# Mutating a minibinder against a Bacillaceae CDI immunity protein

The target was a CDI immunity protein domain-containing protein from Bacillaceae.

Target sequence: MQKIVELFHDIDCTLSPMISFYSALSDQKFLKVLHYFSEETGYGNEYYTCTFSGDLEPWEEGYVENGIEFLDGTGDTDKSVIVDYETFLTYLHKICHVYMEDHAHDKEKVMALLHKIKQNHSNED

Starting binder: QPKEKFIVRARPGDGIRIRVTLNPDGRLDLYDSNGKVVASVDQNDYDSPRETGKAIRAELYAAYPDSNKFRAFPTDQ

Here is the predicted structure of the unmutated complex.
């Protein structure tokens, strides 16, 4: 979704891998990615990945106990950020609203998936 | 049970490139850069794409014991 770069250009540059992940994501794939997120399942392609704590075993490199990793693999070395769930959900909520501005017909499906994603993390305690 | 396409990503510089092929029955065949099958994973044995991804990585760690970084995710590619 190309609007993401413009909307978040003033954001902390350490979040760049997360912003790039969503910016490179086509509108046609957005709902499928939300579905994976609602099952706490990461998504990726050759260039960008999103990894949940449950996706990896604790001994694997890049394991995150308390967060979500966004990885930008477009350079010679990987660039990544680990965001906490509060930050993840804050930006996901904003990005869902960006999607719905151009896809009002998907509003109910997006809100249902977002609710499930939020519910999954509020029940961790 | 969903029959998902998967992609595998290794650490840059490890010299490992894995191609994943989805068969009609849901079995995933993992090929090295020479076209040799290094492992197969049957999605029907697992409850979710996340568990399938873990199974893929387990096979890859068995085949490439010097690596500790693989990613395996469902994809649309």

Every structure and binding effect here is a computed, presumably reasonable guess, and none was measured.

## K5S

Binder Lys5 sat in a loop with no steady target contact. For the K5S variant, expected binding was on par with the starting design, which remained the incumbent. Serine made no steady contact either, suggesting that this side chain contributed little.

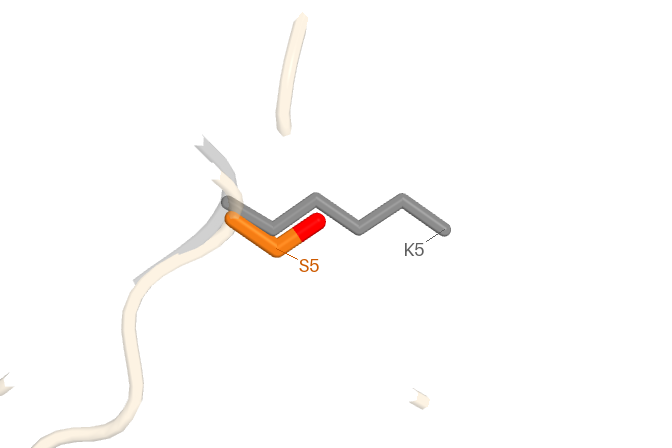
K5S, with the old side chain gray and the new one orange; target residues, blue in other close-ups, are too distant to appear. Here and below, any dashes link polar atoms that lie close in one sampled model; the discussion ignores those that don't recur across predictions.

## R9I and P12D

Arg9, on the binder's first strand, hydrogen-bonded to target Glu46's backbone and formed a salt bridge with target Asp78. Binder loop residue Pro12 rested against that same aspartate.

With both mutations, the complex was predicted to be more stable, and this variant became the incumbent. Ile9 only grazed the target, while Asp12 made a backbone hydrogen bond to target Asp78, despite the nearby negative charges. Binder Arg11 switched its salt bridge from target Glu61 to Glu69. The new loop contacts may have outweighed the losses, but this variant isolated neither mutation.

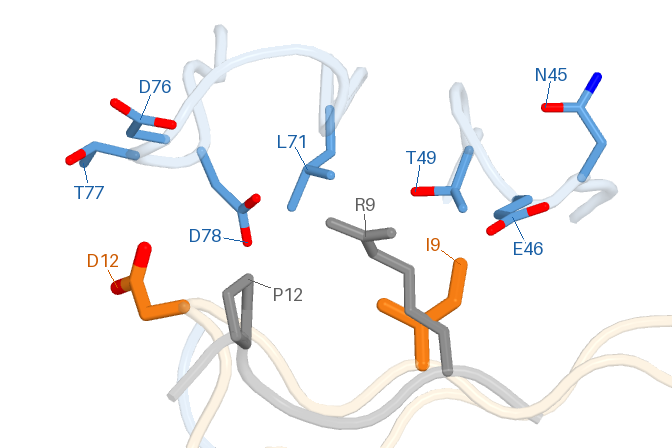
R9I and P12D near target Asn45, Glu46, Thr49 and Asp78.

## F70V and P74D

On the binder's fifth strand, Phe70 brushed target Leu56 and Glu60, and Pro74 lay against target Tyr36.

According to the prediction, the pair made the binder far worse at holding the target, and it was discarded. No reliable binding arrangement emerged. Shrinking the phenylalanine or placing a charge beside the tyrosine could have been responsible.

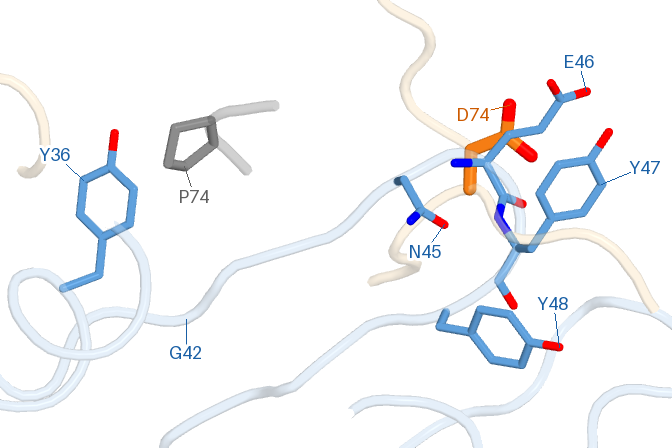
P74D overlaid on the earlier design's pose, near target Tyr36, Gly42 and Asn45.

## K69N and Q77Y

Binder loop residues Lys69 and Gln77 touched target Glu61 and Asn45, respectively.

The computed binding call was essentially no change, so the incumbent stayed. Asn69 preserved the glutamate contact, while Tyr77 found no steady partner. Neither original side chain appeared essential.

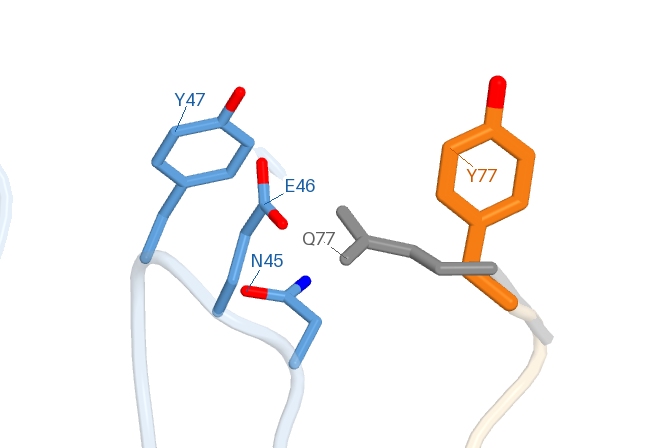
Q77Y with target Asn45, Glu46 and Tyr47.

## R50K and F73M

Arg50, in the binder's first helix, hydrogen-bonded to target Glu40's backbone and paired with target Asp55. Phe73, on the binder's fifth strand, covered target Gly42, Tyr43, Thr49, Thr51 and Asp55.

Following these mutations, the modelled complex was more stable, making this the new incumbent. Lys50 kept both polar interactions, and Met73 settled against target Tyr43, Gly44 and Thr49. Next door, binder Pro74 gained a backbone-to-backbone hydrogen bond with target Gly44. Flexible methionine may have let the strand fit more closely, though either mutation could have supplied the gain.

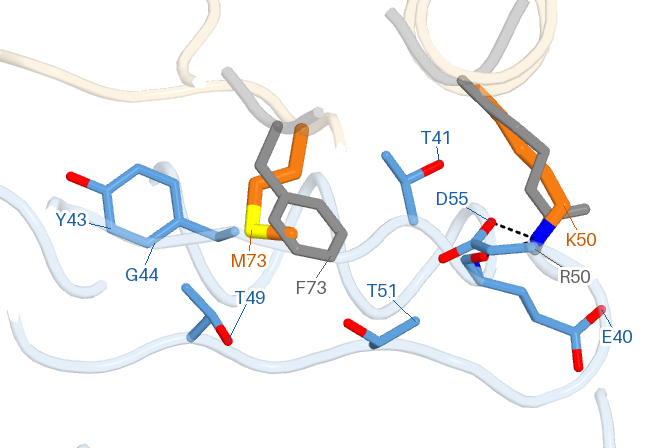
F73M and R50K among target Glu40, Tyr43, Gly44, Thr49 and Asp55.

## P74Y

Binder Pro74 now touched target Tyr36 and Thr41, besides making its backbone bond.

For P74Y, expected binding was far weaker than the incumbent's, so proline stayed. Tyr74 touched target Tyr36 and Tyr43 and kept the backbone bond, so the contacts hardly explained the drop. Proline's compact, rigid ring may have held the strand in a useful shape.

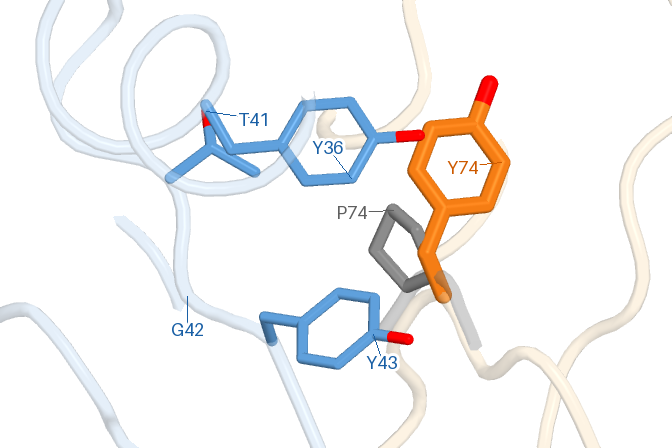
P74Y beside target Tyr36, Thr41 and Tyr43.

## R11M and Y61L

Binder loop residue Arg11 formed salt bridges with target Glu61 and Glu69 and a hydrogen bond with target Ser80. Tyr61, in the binder's first helix, lay against target Trp59 and Glu60, hydrogen-bonding to the latter.

Once the binder acquired both mutations, the predicted complex was less stable, and neither was kept. Met11 touched target Leu71, and Leu61 scarcely reached target Glu60. Losing polar partners for this acidic surface probably hurt, though each mutation's share was unknown.

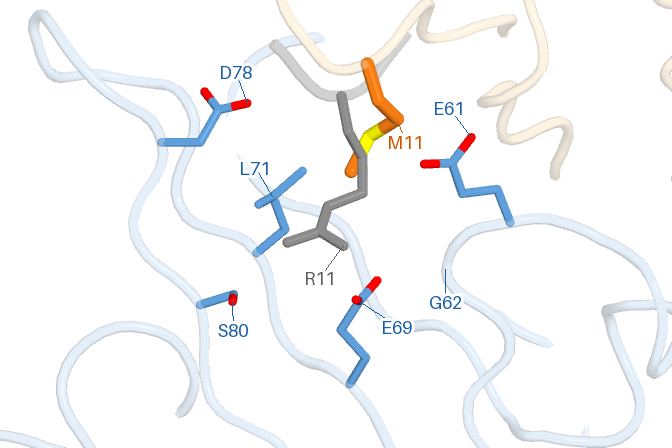
R11M with target Glu61, Glu69, Leu71 and Ser80.

## I7Q and R57M

Ile7, on the binder's first strand, leaned on target Asn45 and Glu46. Binder helix residue Arg57 hydrogen-bonded to target Asp55's backbone, touched target Leu56 and paired with target Glu60.

In the prediction, these mutations left the binder much worse at holding the target, and the incumbent stood. The variant could not be placed with confidence. Methionine cannot replace arginine's charge or hydrogen bonding, a plausible cause, but the polar glutamine may also have hurt.

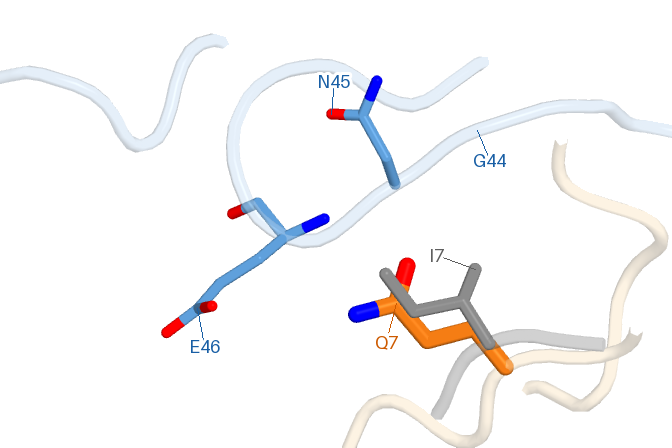
I7Q with target Gly44, Asn45 and Glu46.

## E4L and R71K

Binder loop residue Glu4 paired with target Lys32 and hydrogen-bonded to target Tyr36. Arg71, on the binder's fifth strand, touched target Thr51 and Leu56, bonded to target Glu61's backbone and paired with target Glu69.

The predicted binding call was a loss, and both were dropped. Leu4 merely skimmed the tyrosine. Lys71 kept its salt bridge and hydrogen-bonded to target Thr51 in place of the Glu61 backbone. Lost polar contacts at either site could have mattered.

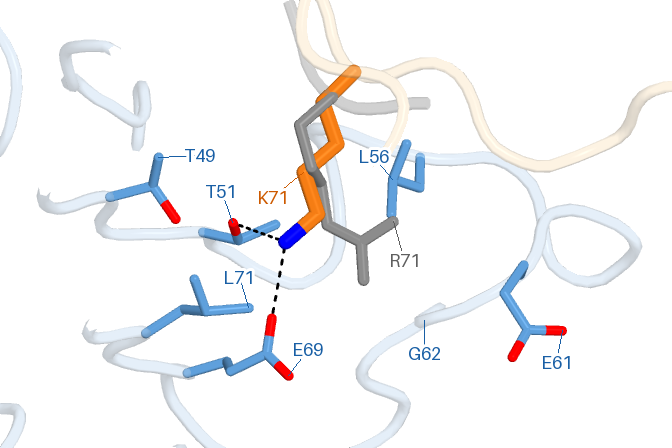
R71K among target Thr51, Leu56, Glu61 and Glu69.

## N68V and M73T

Binder loop residue Asn68 touched target Trp59 and Glu61, sharing a backbone hydrogen bond with the latter. Binder Met73 lay across target Tyr43, Gly44 and Thr49.

After both mutations, the computed complex was less stable, so the incumbent remained. Val68 retained the backbone bond. Thr73 hydrogen-bonded to the backbone of target Gly42 and Tyr43 but no longer reached Thr49. Threonine's branched shape may have fitted poorly, although valine could equally have been the cause.

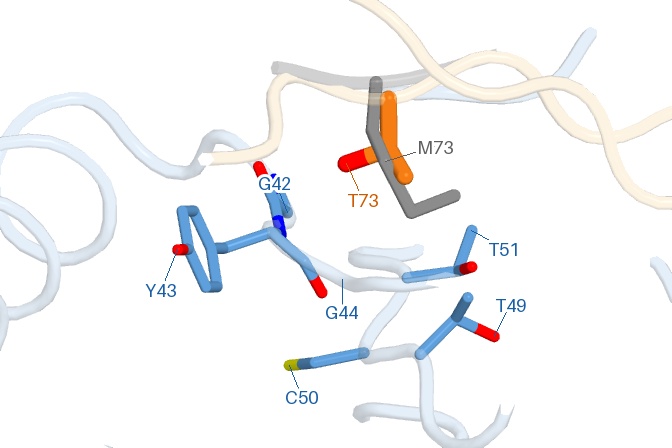
M73T near target Gly42, Tyr43, Gly44 and Thr49.

## K50R and M73Y

Binder Lys50 bonded to target Glu40's backbone and paired with target Asp55, while binder Met73 occupied the patch around target Tyr43.

Binding for this variant was expected to roughly match the incumbent, which was retained. Arg50 formed its salt bridge with target Glu40 instead. Tyr73 covered methionine's patch and hydrogen-bonded to target Thr51, suggesting that an aromatic ring was still acceptable there.

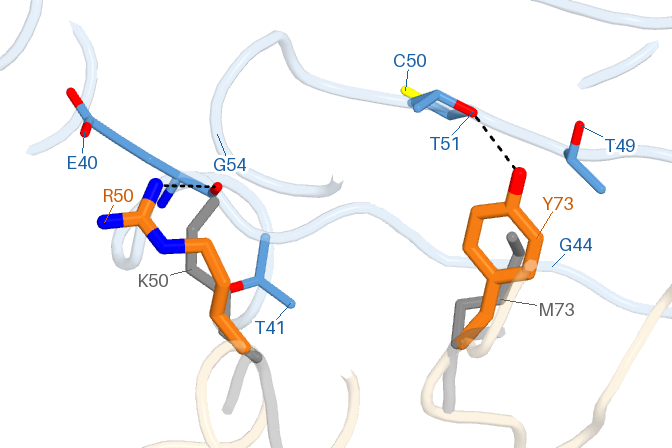
M73Y and K50R with target Glu40, Gly44, Thr49, Thr51 and Gly54.

## R71L

Binder Arg71 combined packing against target Thr51 and Leu56 with polar links to target Glu61 and Glu69.

With leucine there, the complex was predicted to be about as stable as before, and the incumbent stayed. Leucine kept only the contact with target Leu56, so arginine's polar links seemed dispensable. That cast suspicion on E4L in the earlier pairing with R71K, without proving it.

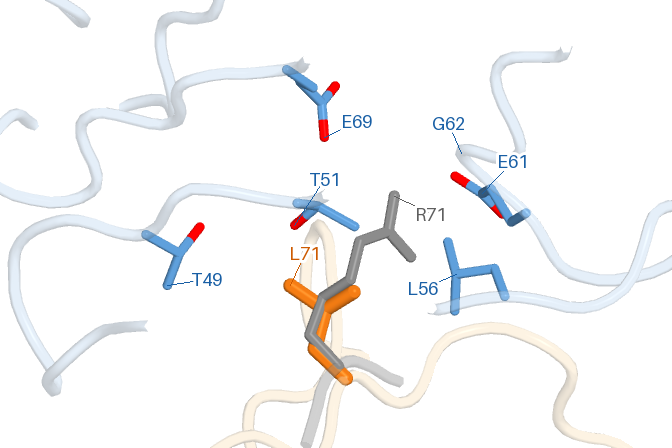
R71L near target Thr51, Leu56, Glu61 and Glu69.

## A10Y

Ala10, on the binder's first strand, made only glancing contact with target Asp78.

According to the prediction, A10Y left the binder neither clearly better nor worse at holding the target, and it was not adopted. Tyrosine found no steady partner, so its bulk probably added nothing to the interface.

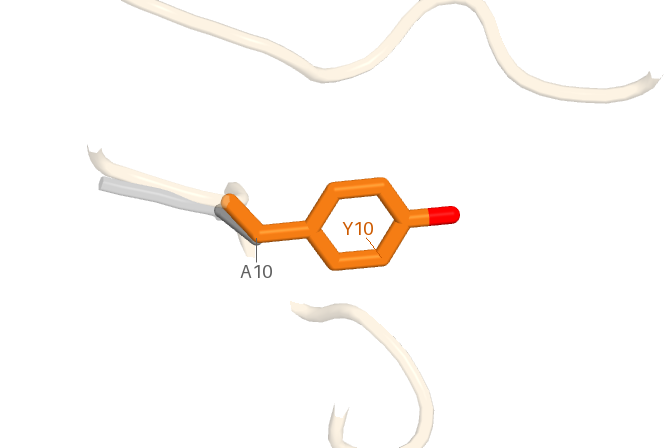
A10Y, with no target residue near enough to draw.

## P49R and Y61I

In the binder's first helix, Pro49 touched target Tyr36, and Tyr61 engaged target Trp59 and Glu60.

The computed binding call was a large loss, leaving the incumbent in place. Arg49 gained a salt bridge with target Glu39, but Ile61 had no steady contact, and binder Asn68 lost its backbone bond to target Glu61. Both variants lacking binder Tyr61 had suffered, hinting that its ring and hydroxyl mattered, though neither changed it alone.

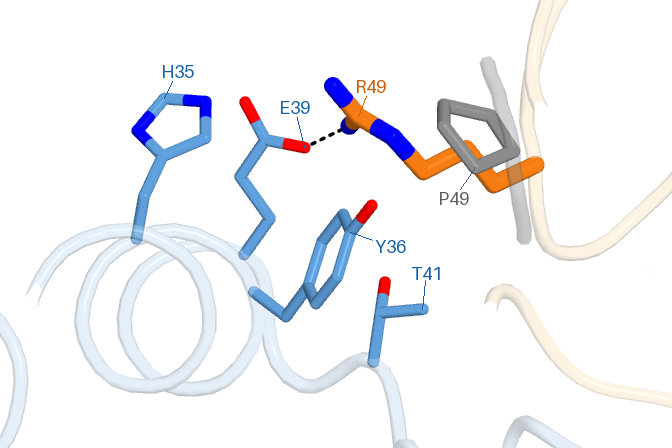
P49R beside target Tyr36, Glu39 and Thr41.

## I9R

Binder Ile9 rested against target Glu46, and this mutation restored the original arginine.

Following I9R, the modelled complex was more stable, and the variant became the incumbent. Arg9 regained its bond to target Glu46's backbone and its salt bridge with target Asp78, and also touched target Leu71. A long, positive side chain apparently suited this acidic spot. In hindsight, P12D had probably driven the earlier gain despite R9I.

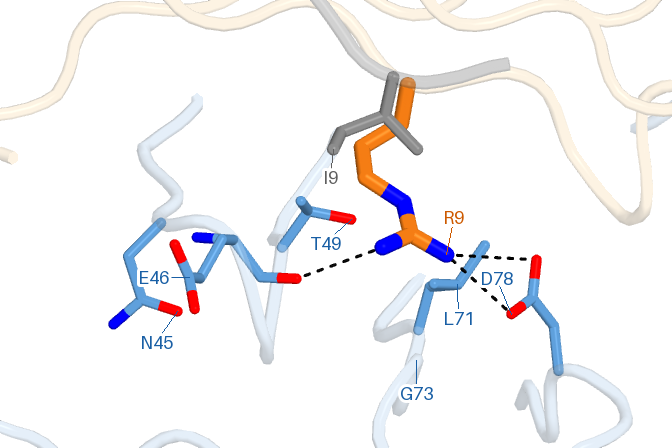
I9R with target Glu46, Leu71 and Asp78.

## P49N and M73N

Binder Pro49 now only brushed target Tyr36 and Thr41, while binder Met73 contacted target Gly42, Tyr43 and Thr49.

For this variant, expected binding was about level with the incumbent, which was kept. Asn49 stayed peripheral. Asn73 lost target Thr49 but hydrogen-bonded to target Thr51, perhaps offsetting the reduced packing.

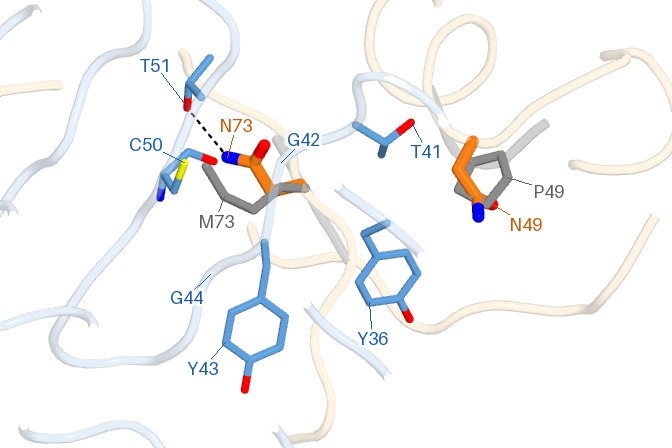
M73N and P49N near target Tyr36, Thr41, Gly42, Tyr43 and Thr51.

## What this target wants from a binder

The best design carried P12D, R50K and F73M. Its predicted binding was far better than the starting design's, and its interface was modelled with confidence.

Final binder: QPKEKFIVRARDGDGIRIRVTLNPDGRLDLYDSNGKVVASVDQNDYDSPKETGKAIRAELYAAYPDSNKFRAMPTDQ

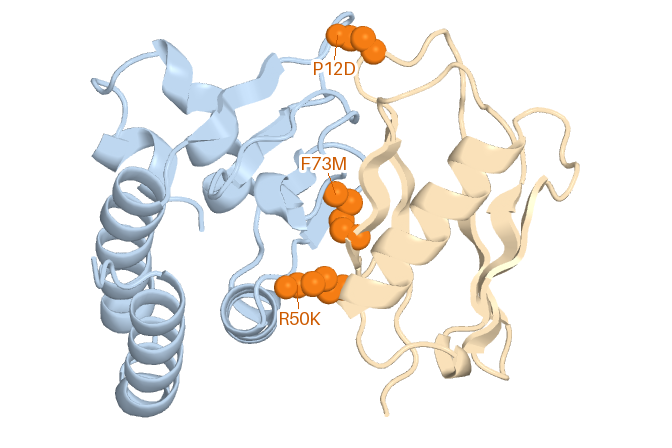
The final complex, with the target pale blue, the binder pale orange and side chains that differ from the start as orange spheres.

The predictions favored positive side chains facing the target's acidic residues. The clearest case was binder Arg9 against target Asp78. Binder Arg11, Lys50 and Arg57 also formed salt bridges, though they were only changed in pairs. Charge was not the whole story: binder position 71 accepted leucine, and the favored loop carried Asp12 beside target Asp78, with a backbone hydrogen bond between them.

On the binder's fifth strand, the predictions favored proline at 74, against target Tyr36 and Gly44. Position 73 suited methionine, while tyrosine and asparagine, both bonding to target Thr51, were tolerated in paired mutations. Binder Tyr61 appeared worth keeping against target Trp59 and Glu60, whereas the mutations at binder positions 5, 10, 69 and 77 made little difference.

The clearest thing to avoid was tyrosine at binder position 74. More tentatively, paired mutations argued against aspartate there, threonine at 73, aliphatic residues at 61, and hydrophobic replacements for binder Glu4, Arg11 or Arg57.